Substitutions in an antibody Fv against a Streptomyces Tat pathway signal sequence domain protein

The starting design is an antibody Fv modelled against strands and loops of a Streptomyces Tat pathway signal sequence domain protein.

Target sequence, possibly a single domain: MRKFTRRAAVAAVAATAALGFSAASASATSAVTWTVTPGGAFSADAANPTLSVPNADLFCDSSSAAGTLKTGSGNAGAGLGSINNLTFSGCSLAGISFSVDVSSPLSINAESVDPNNPNRVIGTISGITASISDADGLCTASFAGPGGGNATVTGYFDNSTHQLVVNGGNLQATEADCLGLINAGDSATFNAAYDTDPAQTITAD

Starting design: VH: EVQLVESGGGLVQPGGSLRLSCATSGYTSRDYIIHWVRQAPGKGLEWVASIQFGKGITNYNQRFKGRFTISLDKSKRTAYLQMNSLRAEDTAVYYCASDKSLTLDYWGQGTLVTVSS VL: DIQMTQSPSSLSASVGDRVTITCRASQSLLYKGKNLLHWYQQKPGKAPKVLISYANKLQSGVPSRFSGSGSGTDFTLTISSLQPEDFATYYCQHRNILEFTFGQGTKVEIK

The predicted pose of the binder on its target:
């Protein structure tokens, strides 16, 4: 568990305190902690989430997440929240209806404030494995991280829209039997924007 | 309800070109496939090409590759079949069709293409 | 490429007759325990309509006198007691996600 709030403060302390370096303070004594308002139980919905592989897109009408976020100040970024239920509705690939099954629980992790947009908190969702299948089992695929471990998706929380946005990560197809549309080893990119309810804000302490 | 409407058929001379349109409506999903299927007079059905609405992936019956090109205007929800170097044997009713669970359940009314001097 | 051959090309039959149409594929259509073969009916001047999917699954609204059988390379459409509205052309089709092949059709005419 690491807290980083003081890069400039460590540098600023080092600039004025360069006159008084202390061997006992060689490392930063504080790491970034996070304030979540309101925190607690939340739901989140995304319209039109998409999973993309080189030769196909899986389009869904919607996705619903339910989980918890830590509340108040002083929270570590790692495990700042969890998603305990994640469902997808109205999914199709190549015009064929698909079901999607995703592991739970998933961890929500905050890492840093986006230096190019202070309304955004860069972070990840970790613990991901997933599988997809059409109703007749003609196209099936499994997704995980490199080496078959749990995957991590990347993105940001946007305080101006109160959305959890996912647009990157290390997801890849680990098994696939899908008539060549999805192949084992294919990189997969998940894109979604989840509207939090109640609306959440996540700020660095 | 899903609807497909073909247009652009007509009389064309051998060696000429023609572009057919398939206007689609009534889909609730962003992911569907539009197909062209033709039927020469007194003959059977022949699949020509398909295009995936989302990613725009095309697939062709090898017999027509190089002469026919399928394309899509997403904003108009309309697929096109560009037919070049037309021959008399290309005379047919051209249907557009779309899938429901690996069968072609949705069909348009067809548009007639006649290739004749 | 998979080729589909129907037999016969045409037949004449009377109302009440049992009609059998065959479809032969150049290679097996069995994939993950499913036969990727479908049957269509086309009446004159109309677009085709699906009768049977996956060799033997009757589509909603299709009369029970229609049935499909077979596996692998050899498939059969049967009409147990031909009705006046069944005089049409019937097509088998191999379909996967990326490929489509119709048989040449079988025309069923009134005797």
């Amino acid at each position: 568990m690491r807290k980083f709030t003081r890069r400039a403060a460590v540098a600023a302390v080092a600039a004025t305190a360069a006159l008084g370096f202390s061997a006992a303070s060689a490392s930063a004594t504080s790491a970034v902690t996070w304030t979540v308002t309101p925190g607690g139980a939340f739901s989140a919905d995304a319209a039109n989430p998409t999973l993309s592989v080189p030769n196909a897109d899986l389009f869904c009408d919607s996705s619903s997440a339910a989980g918890t976020l830590k509340t108040g100040s002083g929270n570590a970024g790692a495990g700042l929240g969890s998603i305990n239920n994640l469902t997808f509705s109205g999914c199709s690939l190549a015009g064929i209806s698909f079901s999607v099954d995703v592991s739970s629980p998933l961890s929500i992790n905050a890492e840093s404030v986006d230096p190019n947009n202070p309304n955004r908190v860069i972070g990840t969702i970790s613990g991901i494995t997933a599988s997809i299948s059409d109703a007749d089992g003609l196209c099936t695929a499994s997704f995980a991280g490199p080496g078959g471990g749990n995957a991590t998706v990347t993105g940001y929380f946007d305080n101006s829209t109160h959305q959890l946005v996912v647009n990157g990560g290390n997801l890849q197809a680990t098994e696939a039997d899908c008539l060549g549309l999805i192949n084992a080893g294919d990189s997969a990119t998940f894109n979604a924007a989840y509207d939090t309810d109640p609306a959440q804000t996540i700020t660095a302490d | 309800e899903v609807q497909l409407v073909e247009s652009g058929g007509g009389l064309v001379q051998p060696g000429g070109s023609l572009r057919l349109s398939c206007a689609t409506s009534g889909y609730t999903s962003r992911d569907y496939i539009i197909h062209w299927v033709r039927q020469a007079p007194g003959k059977g059905l022949e699949w020509v090409a398909s295009i995936q609405f989302g990613k725009g992936i095309t697939n062709y019956n090898q017999r027509f590759k190089g002469r026919f090109t399928i394309s899509l205007d997403k904003s108009k929800r309309t697929a096109y079949l560009q037919m070049n170097s037309l021959r008399a044997e290309d005379t047919a009713v051209y249907y557009c069709a779309s899938d429901k669970s690996l069968t072609l359940d949705y069909w348009g009314q067809g548009t007639l293409v006649t290739v004749s001097s | 490429d998979i080729q589909m051959t129907q037999s016969p090309s045409s037949l004449s039959a009377s109302v009440g007759d049992r009609v059998t149409i065959t479809c032969r594929a150049s290679q097996s259509l069995l994939y993950k325990g499913k036969n990727l073969l479908h049957w269509y009916q086309q009446k004159p001047g109309k677009a085709p309509k699906v009768l049977i999917s996956y060799a033997n699954k009757l589509q909603s609204g299709v009369p029970s006198r229609f049935s499909g059988s077979g596996s692998g390379t050899d498939f059969t459409l049967t009409i147990s007691s031909l009705q006046p509205e069944d005089f049409a052309t019937y097509y088998c089709q191999h379909r996967n996600i990326l490929e489509f092949t119709f048989g040449q059709g079988t025309k069923v005419e009134i005797k």

All structures and binding changes here come from computational prediction, and none has been measured. The prefixes H: and L: mark the binder's heavy and light chains, and unprefixed residues belong to the target. Numbering runs sequentially along each chain.

In the heavy chain, H:Arg30 and H:Asp31 lie against Phe59, H:Lys55 forms a salt bridge with Asp57, and H:Leu102 meets Ile96. The light chain covers Leu138, Leu179 and Leu181, with L:Tyr31 and L:Lys32 hydrogen bonding to Asp177. Each variant is built on, and compared with, the best design so far, called the reference.

Good or bad for binding: H:Arg30 to Lys, H:Ile57 to Val and L:Lys32 to Ile? Very bad, by prediction. In the reference, H:Arg30 hydrogen bonds to the backbone of Asn48 and Cys60, H:Ile57 rests on Asn55, and L:Lys32 bonds to Thr140 and nearby backbone. An isoleucine side chain cannot make such bonds, which may contribute, but the variant cannot be placed reliably on the target and no single substitution can be blamed.

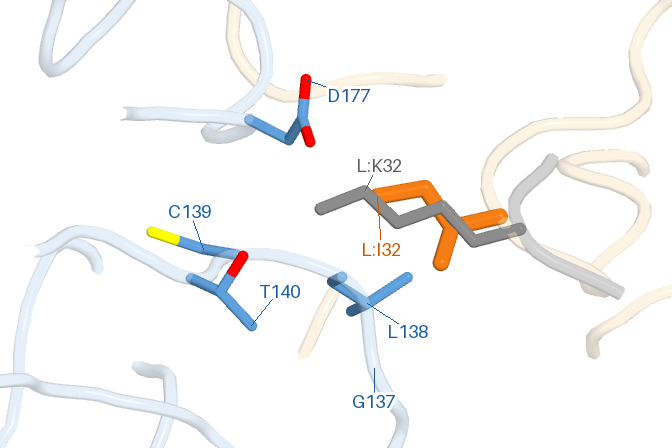
L:Lys32 to Ile, with the old side chain gray, the new one orange, and target residues including Leu138, Thr140 and Asp177 blue. In every panel, a dashed line is a polar contact in that particular model; the text goes by what most predictions agree on, which may be fewer bonds.

How would you describe the impact of H:Asp31 to Ile, H:Lys55 to Asp and L:Leu98 to Tyr on binding? Negative, the prediction suggests. The original residues contact Phe59, Asp57 and Leu181 respectively, and the new arrangement is uncertain. One plausible cause is that H:Asp55 replaces the salt bridge to Asp57 with a meeting of like charges.

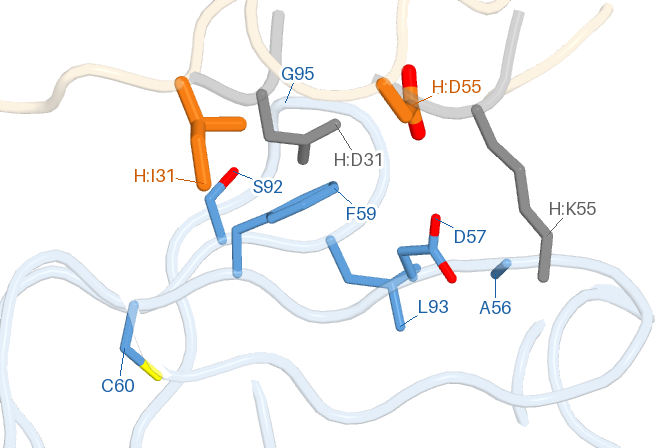
H:Asp31 to Ile and H:Lys55 to Asp, with target residues including Asp57, Phe59 and Ser92.

Should H:Gly54 to Ser be avoided? No, it boosts predicted binding. Glycine only grazes Phe59, whereas serine packs against it, probably filling a small gap. This variant becomes the reference.

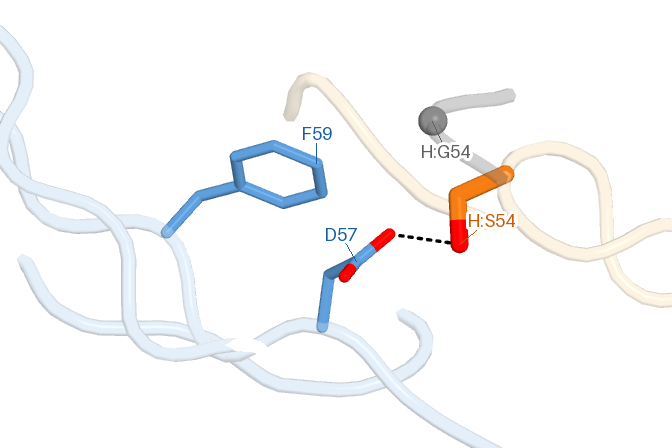
H:Gly54 to Ser, with the target's Asp57 and Phe59.

Relative to the reference, would H:Ser101 to His be expected to raise or lower binding? Neither; predicted binding stays about the same. Serine brushes Ile96 and histidine brushes Ser97, so one marginal contact seems to replace another. The substitution is set aside.

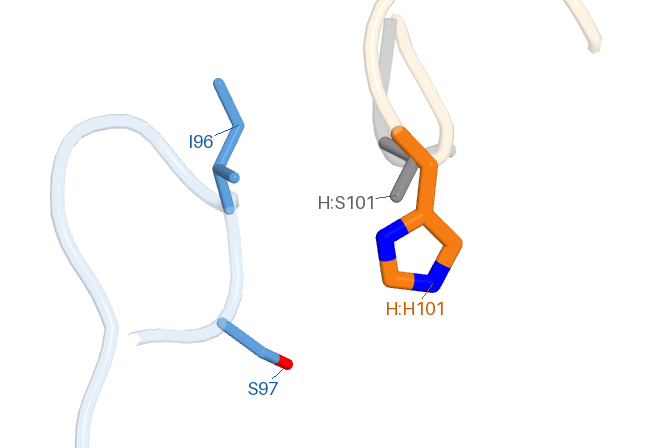
H:Ser101 to His, with the target's Ile96 and Ser97.

Is the L:Lys32 to Asn variant a stronger or weaker binder than the reference? Neither, it is predicted to be about on par. Asparagine gives up lysine's salt bridge with Asp177 and its bond to Thr140, but hydrogen bonds to Asp177 and the Gly137 backbone. L:Tyr31 gains bonds to the backbone of Asp177 and Cys178, while heavy-chain contacts with Ala94 fall away. Hydrogen bonding can apparently stand in for charge here. The reference keeps lysine.

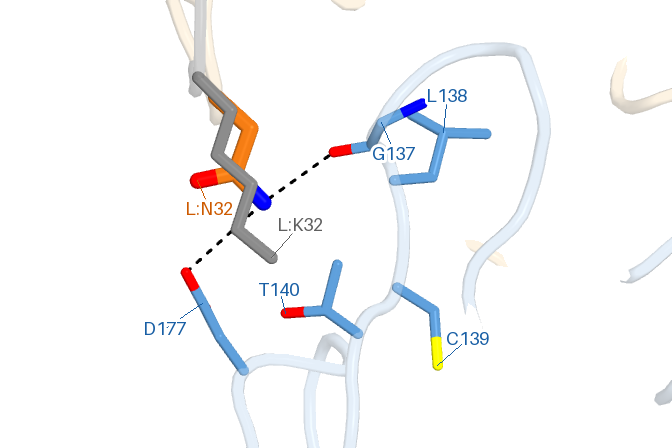
L:Lys32 to Asn, with target residues including Gly137, Thr140 and Asp177.

Good or bad for binding: H:Ser101 to His with L:Leu98 to Tyr? Good, by prediction. Tyrosine keeps leucine's contact with Leu181 and adds a hydrogen bond to the Asn55 backbone, while histidine only skims the target. Because histidine alone is neutral, tyrosine probably makes the difference, although the pair may cooperate. Its earlier setback may therefore reflect the substitutions that accompanied it. Both changes are carried forward.

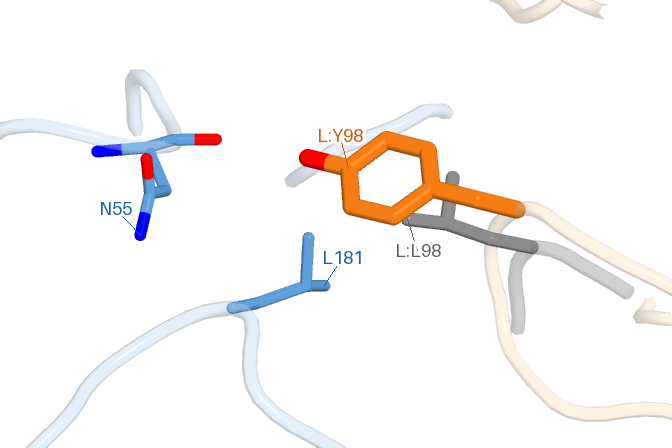
L:Leu98 to Tyr, with the target's Asn55 and Leu181.

How would you describe the impact of H:Asp31 to Val, L:Lys34 to Asn and L:Ile97 to Val on binding? Strongly negative, as modelled. H:Val31 keeps Phe59 but loses Ala94, L:Asn34 trades packing against Asp136 for a bond to its backbone, and L:Val97 still meets Leu179 and Leu181. The binder shifts, breaking hydrogen bonds from H:Ser29 to Ser92 and from H:Arg30 to Cys60. Losing the aspartate may unsettle that loop, though its effect is not isolated.

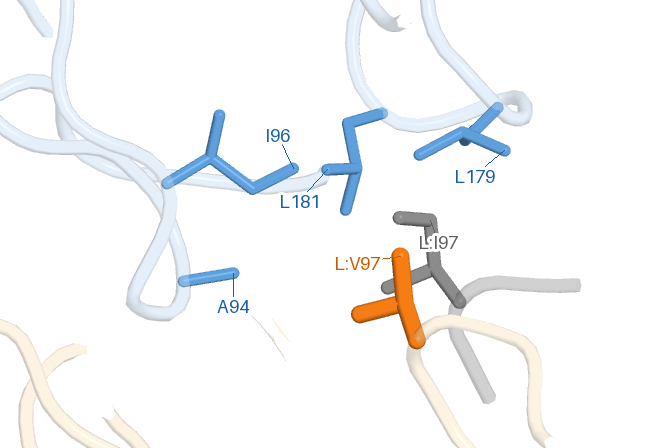
L:Ile97 to Val, with the target's Ala94, Ile96, Leu179 and Leu181.

Should H:Asp31 to His with L:Tyr98 to Arg be avoided? Yes, predicted binding drops sharply. The aspartate sits against Phe59 and Ala94, and the tyrosine against Leu181. A bulkier ring at the first site or a charge at the second could fit poorly, but there is no dependable model of the complex to confirm either idea.

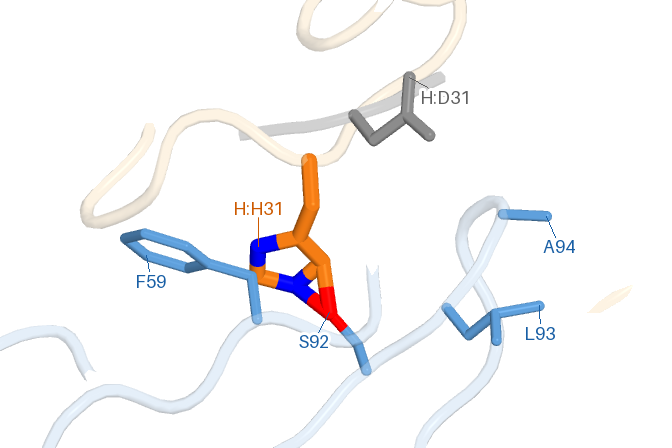
H:Asp31 to His, with the target's Phe59, Ser92, Leu93 and Ala94.

Relative to the reference, would H:Leu102 to Asn with L:Ile97 to Val be expected to raise or lower binding? Lower it greatly, the prediction says. Valine preserves the contacts with Leu179 and Leu181, but asparagine loses leucine's hold on Ile96 and finds no stable partner. That lost hydrophobic contact is the likelier cause.

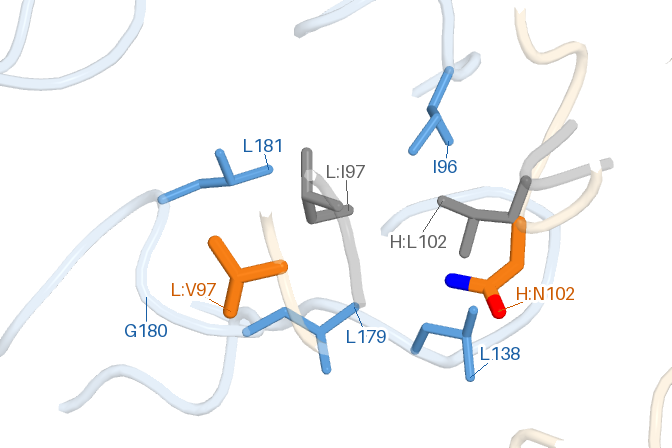
L:Ile97 to Val and H:Leu102 to Asn, with target residues including Ile96, Leu138, Leu179 and Leu181.

Is the variant with H:Ser54 to Gly, L:Leu36 to Ile and L:Tyr98 to Trp a stronger or weaker binder than the reference? Much weaker, as computed. Glycine gives up the packing on Phe59, and tryptophan stays on Leu181 without tyrosine's bond to Asn55. H:Arg30 also loses its bond to Cys60, while L:Ile36 retains Leu138. Undoing contacts gained earlier plausibly explains the fall.

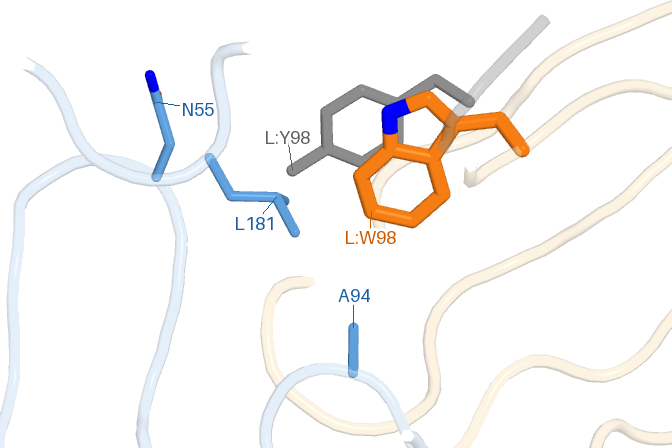
L:Tyr98 to Trp, with the target's Asn55, Ala94 and Leu181.

Good or bad for binding: H:Arg30 to Phe with L:Ile97 to Asn? Bad, by prediction. Arginine engages Asn48, Phe59 and the Cys60 backbone, whereas phenylalanine hardly reaches Phe59. Asparagine still lies against Leu179 and Leu181, but brings a polar amide to a nonpolar patch. Either change could be costly, and new hydrogen bonds from H:Asp31 and H:Gln52 apparently do not compensate.

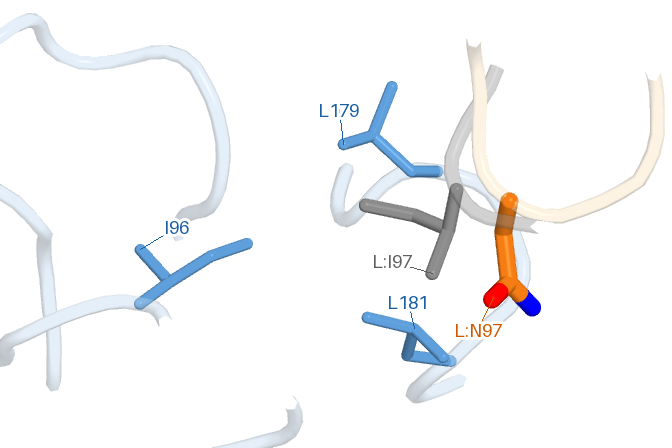
L:Ile97 to Asn, with the target's Ile96, Leu179 and Leu181.

How would you describe the impact of H:Ser29 to Ile, L:Lys32 to Arg and L:Ile97 to Val on binding? Positive, as modelled. H:Ile29 replaces a hydrogen bond to Ser92 with packing. L:Arg32 loses the bond to Thr140 but keeps the Asp177 salt bridge and bonds to the Gly137 backbone, while L:Val97 holds Leu179 and Leu181. Elsewhere, H:Arg30 switches its bond from Cys60 to Thr50, and H:His101 gains a backbone bond with Gly95. Credit cannot be divided, but valine is evidently tolerated in this setting. All three substitutions enter the reference.

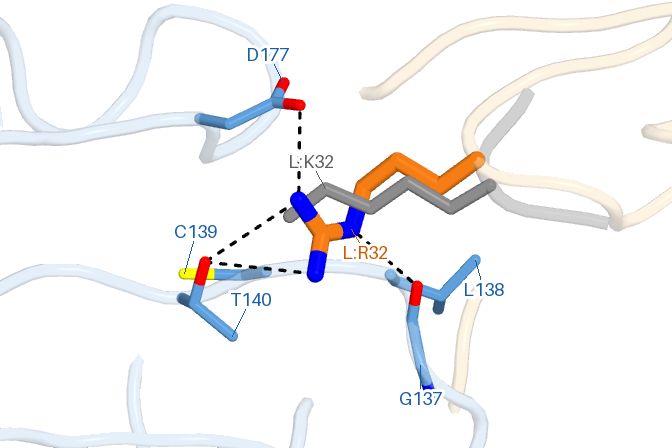
L:Lys32 to Arg, with target residues including Gly137, Leu138 and Asp177.

Should H:Gln52 to Leu be avoided? Not necessarily; it is predicted to be neutral. Glutamine makes only glancing contacts, whereas leucine settles against Ala94. Hydrogen bonds from H:Asp31 to Ala94 and from H:Ser54 to Asp57 disappear, perhaps cancelling the gain. Glutamine stays.

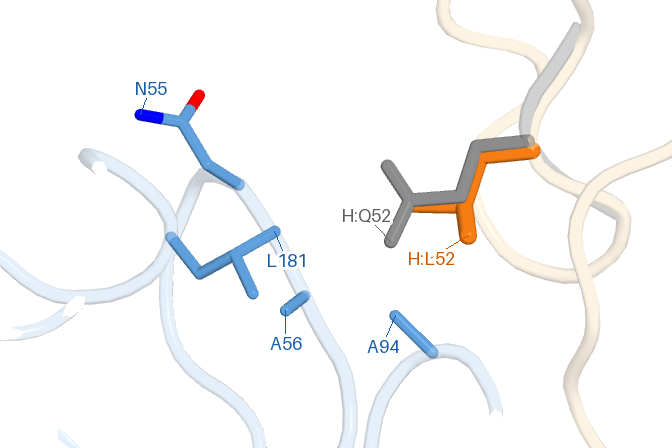
H:Gln52 to Leu, with the target's Asn55, Ala56, Ala94 and Leu181.

Relative to the reference, would H:Asp31 to Glu be expected to raise or lower binding? Lower it, the prediction says. Glutamate packs against Phe59, Leu93 and Ala94, but lacks aspartate's hydrogen bonds to the backbone of Ala94 and Gly95. With charge unchanged, the extra length probably spoils the fit against this loop. Aspartate stays.

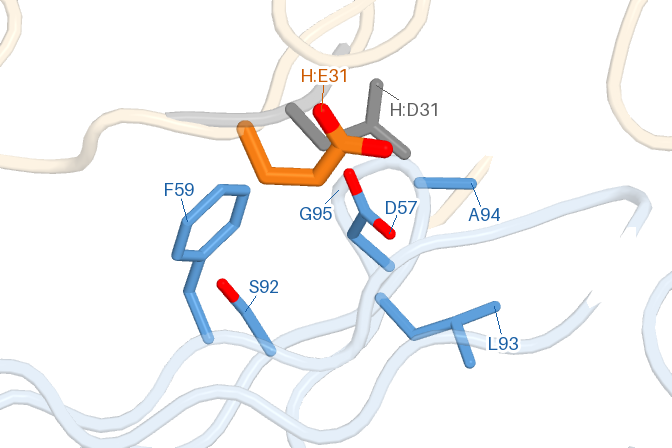
H:Asp31 to Glu, with target residues including Phe59, Leu93, Ala94 and Gly95.

The best design overall combines H:Ser29 to Ile, H:Gly54 to Ser, H:Ser101 to His, L:Lys32 to Arg, L:Ile97 to Val and L:Leu98 to Tyr. It is predicted to bind far better than the starting design, and its interface is modelled with confidence.

Final design: VH: EVQLVESGGGLVQPGGSLRLSCATSGYTIRDYIIHWVRQAPGKGLEWVASIQFSKGITNYNQRFKGRFTISLDKSKRTAYLQMNSLRAEDTAVYYCASDKHLTLDYWGQGTLVTVSS VL: DIQMTQSPSSLSASVGDRVTITCRASQSLLYRGKNLLHWYQQKPGKAPKVLISYANKLQSGVPSRFSGSGSGTDFTLTISSLQPEDFATYYCQHRNVYEFTFGQGTKVEIK

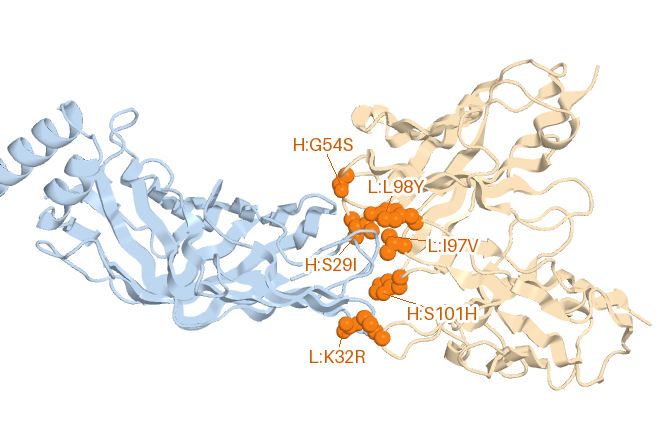
The whole final complex, with the target pale blue, the binder pale orange and side chains that differ from the start as orange spheres.

Around Asp57, Phe59 and the loop from Ser92 to Ser97, the predictions favor closely fitting polar residues: H:Arg30, a short acidic H:Asp31, a small H:Ser54 and a positive H:Lys55. Evidence is most direct for H:Ser54 and H:Asp31, each isolated by a single substitution. On Ile96, Leu138, Leu179 and Leu181, they favor nonpolar packing from H:Leu102, L:Val97 and the rings of L:Tyr31 and L:Tyr54. Near Asp177, L:32 suits a hydrogen bond donor, with arginine in the best combination. H:Ile29, H:His101 and L:Tyr98 are favored as parts of combinations, although the tyrosine's contacts do not persist in the final model.

The predictions argue against replacing H:Asp31, even with glutamate. More tentatively, because these changes come in groups, they disfavor replacing H:Arg30, an acid at H:55, isoleucine at L:32, asparagine at H:102 or L:97, and arginine or tryptophan at L:98.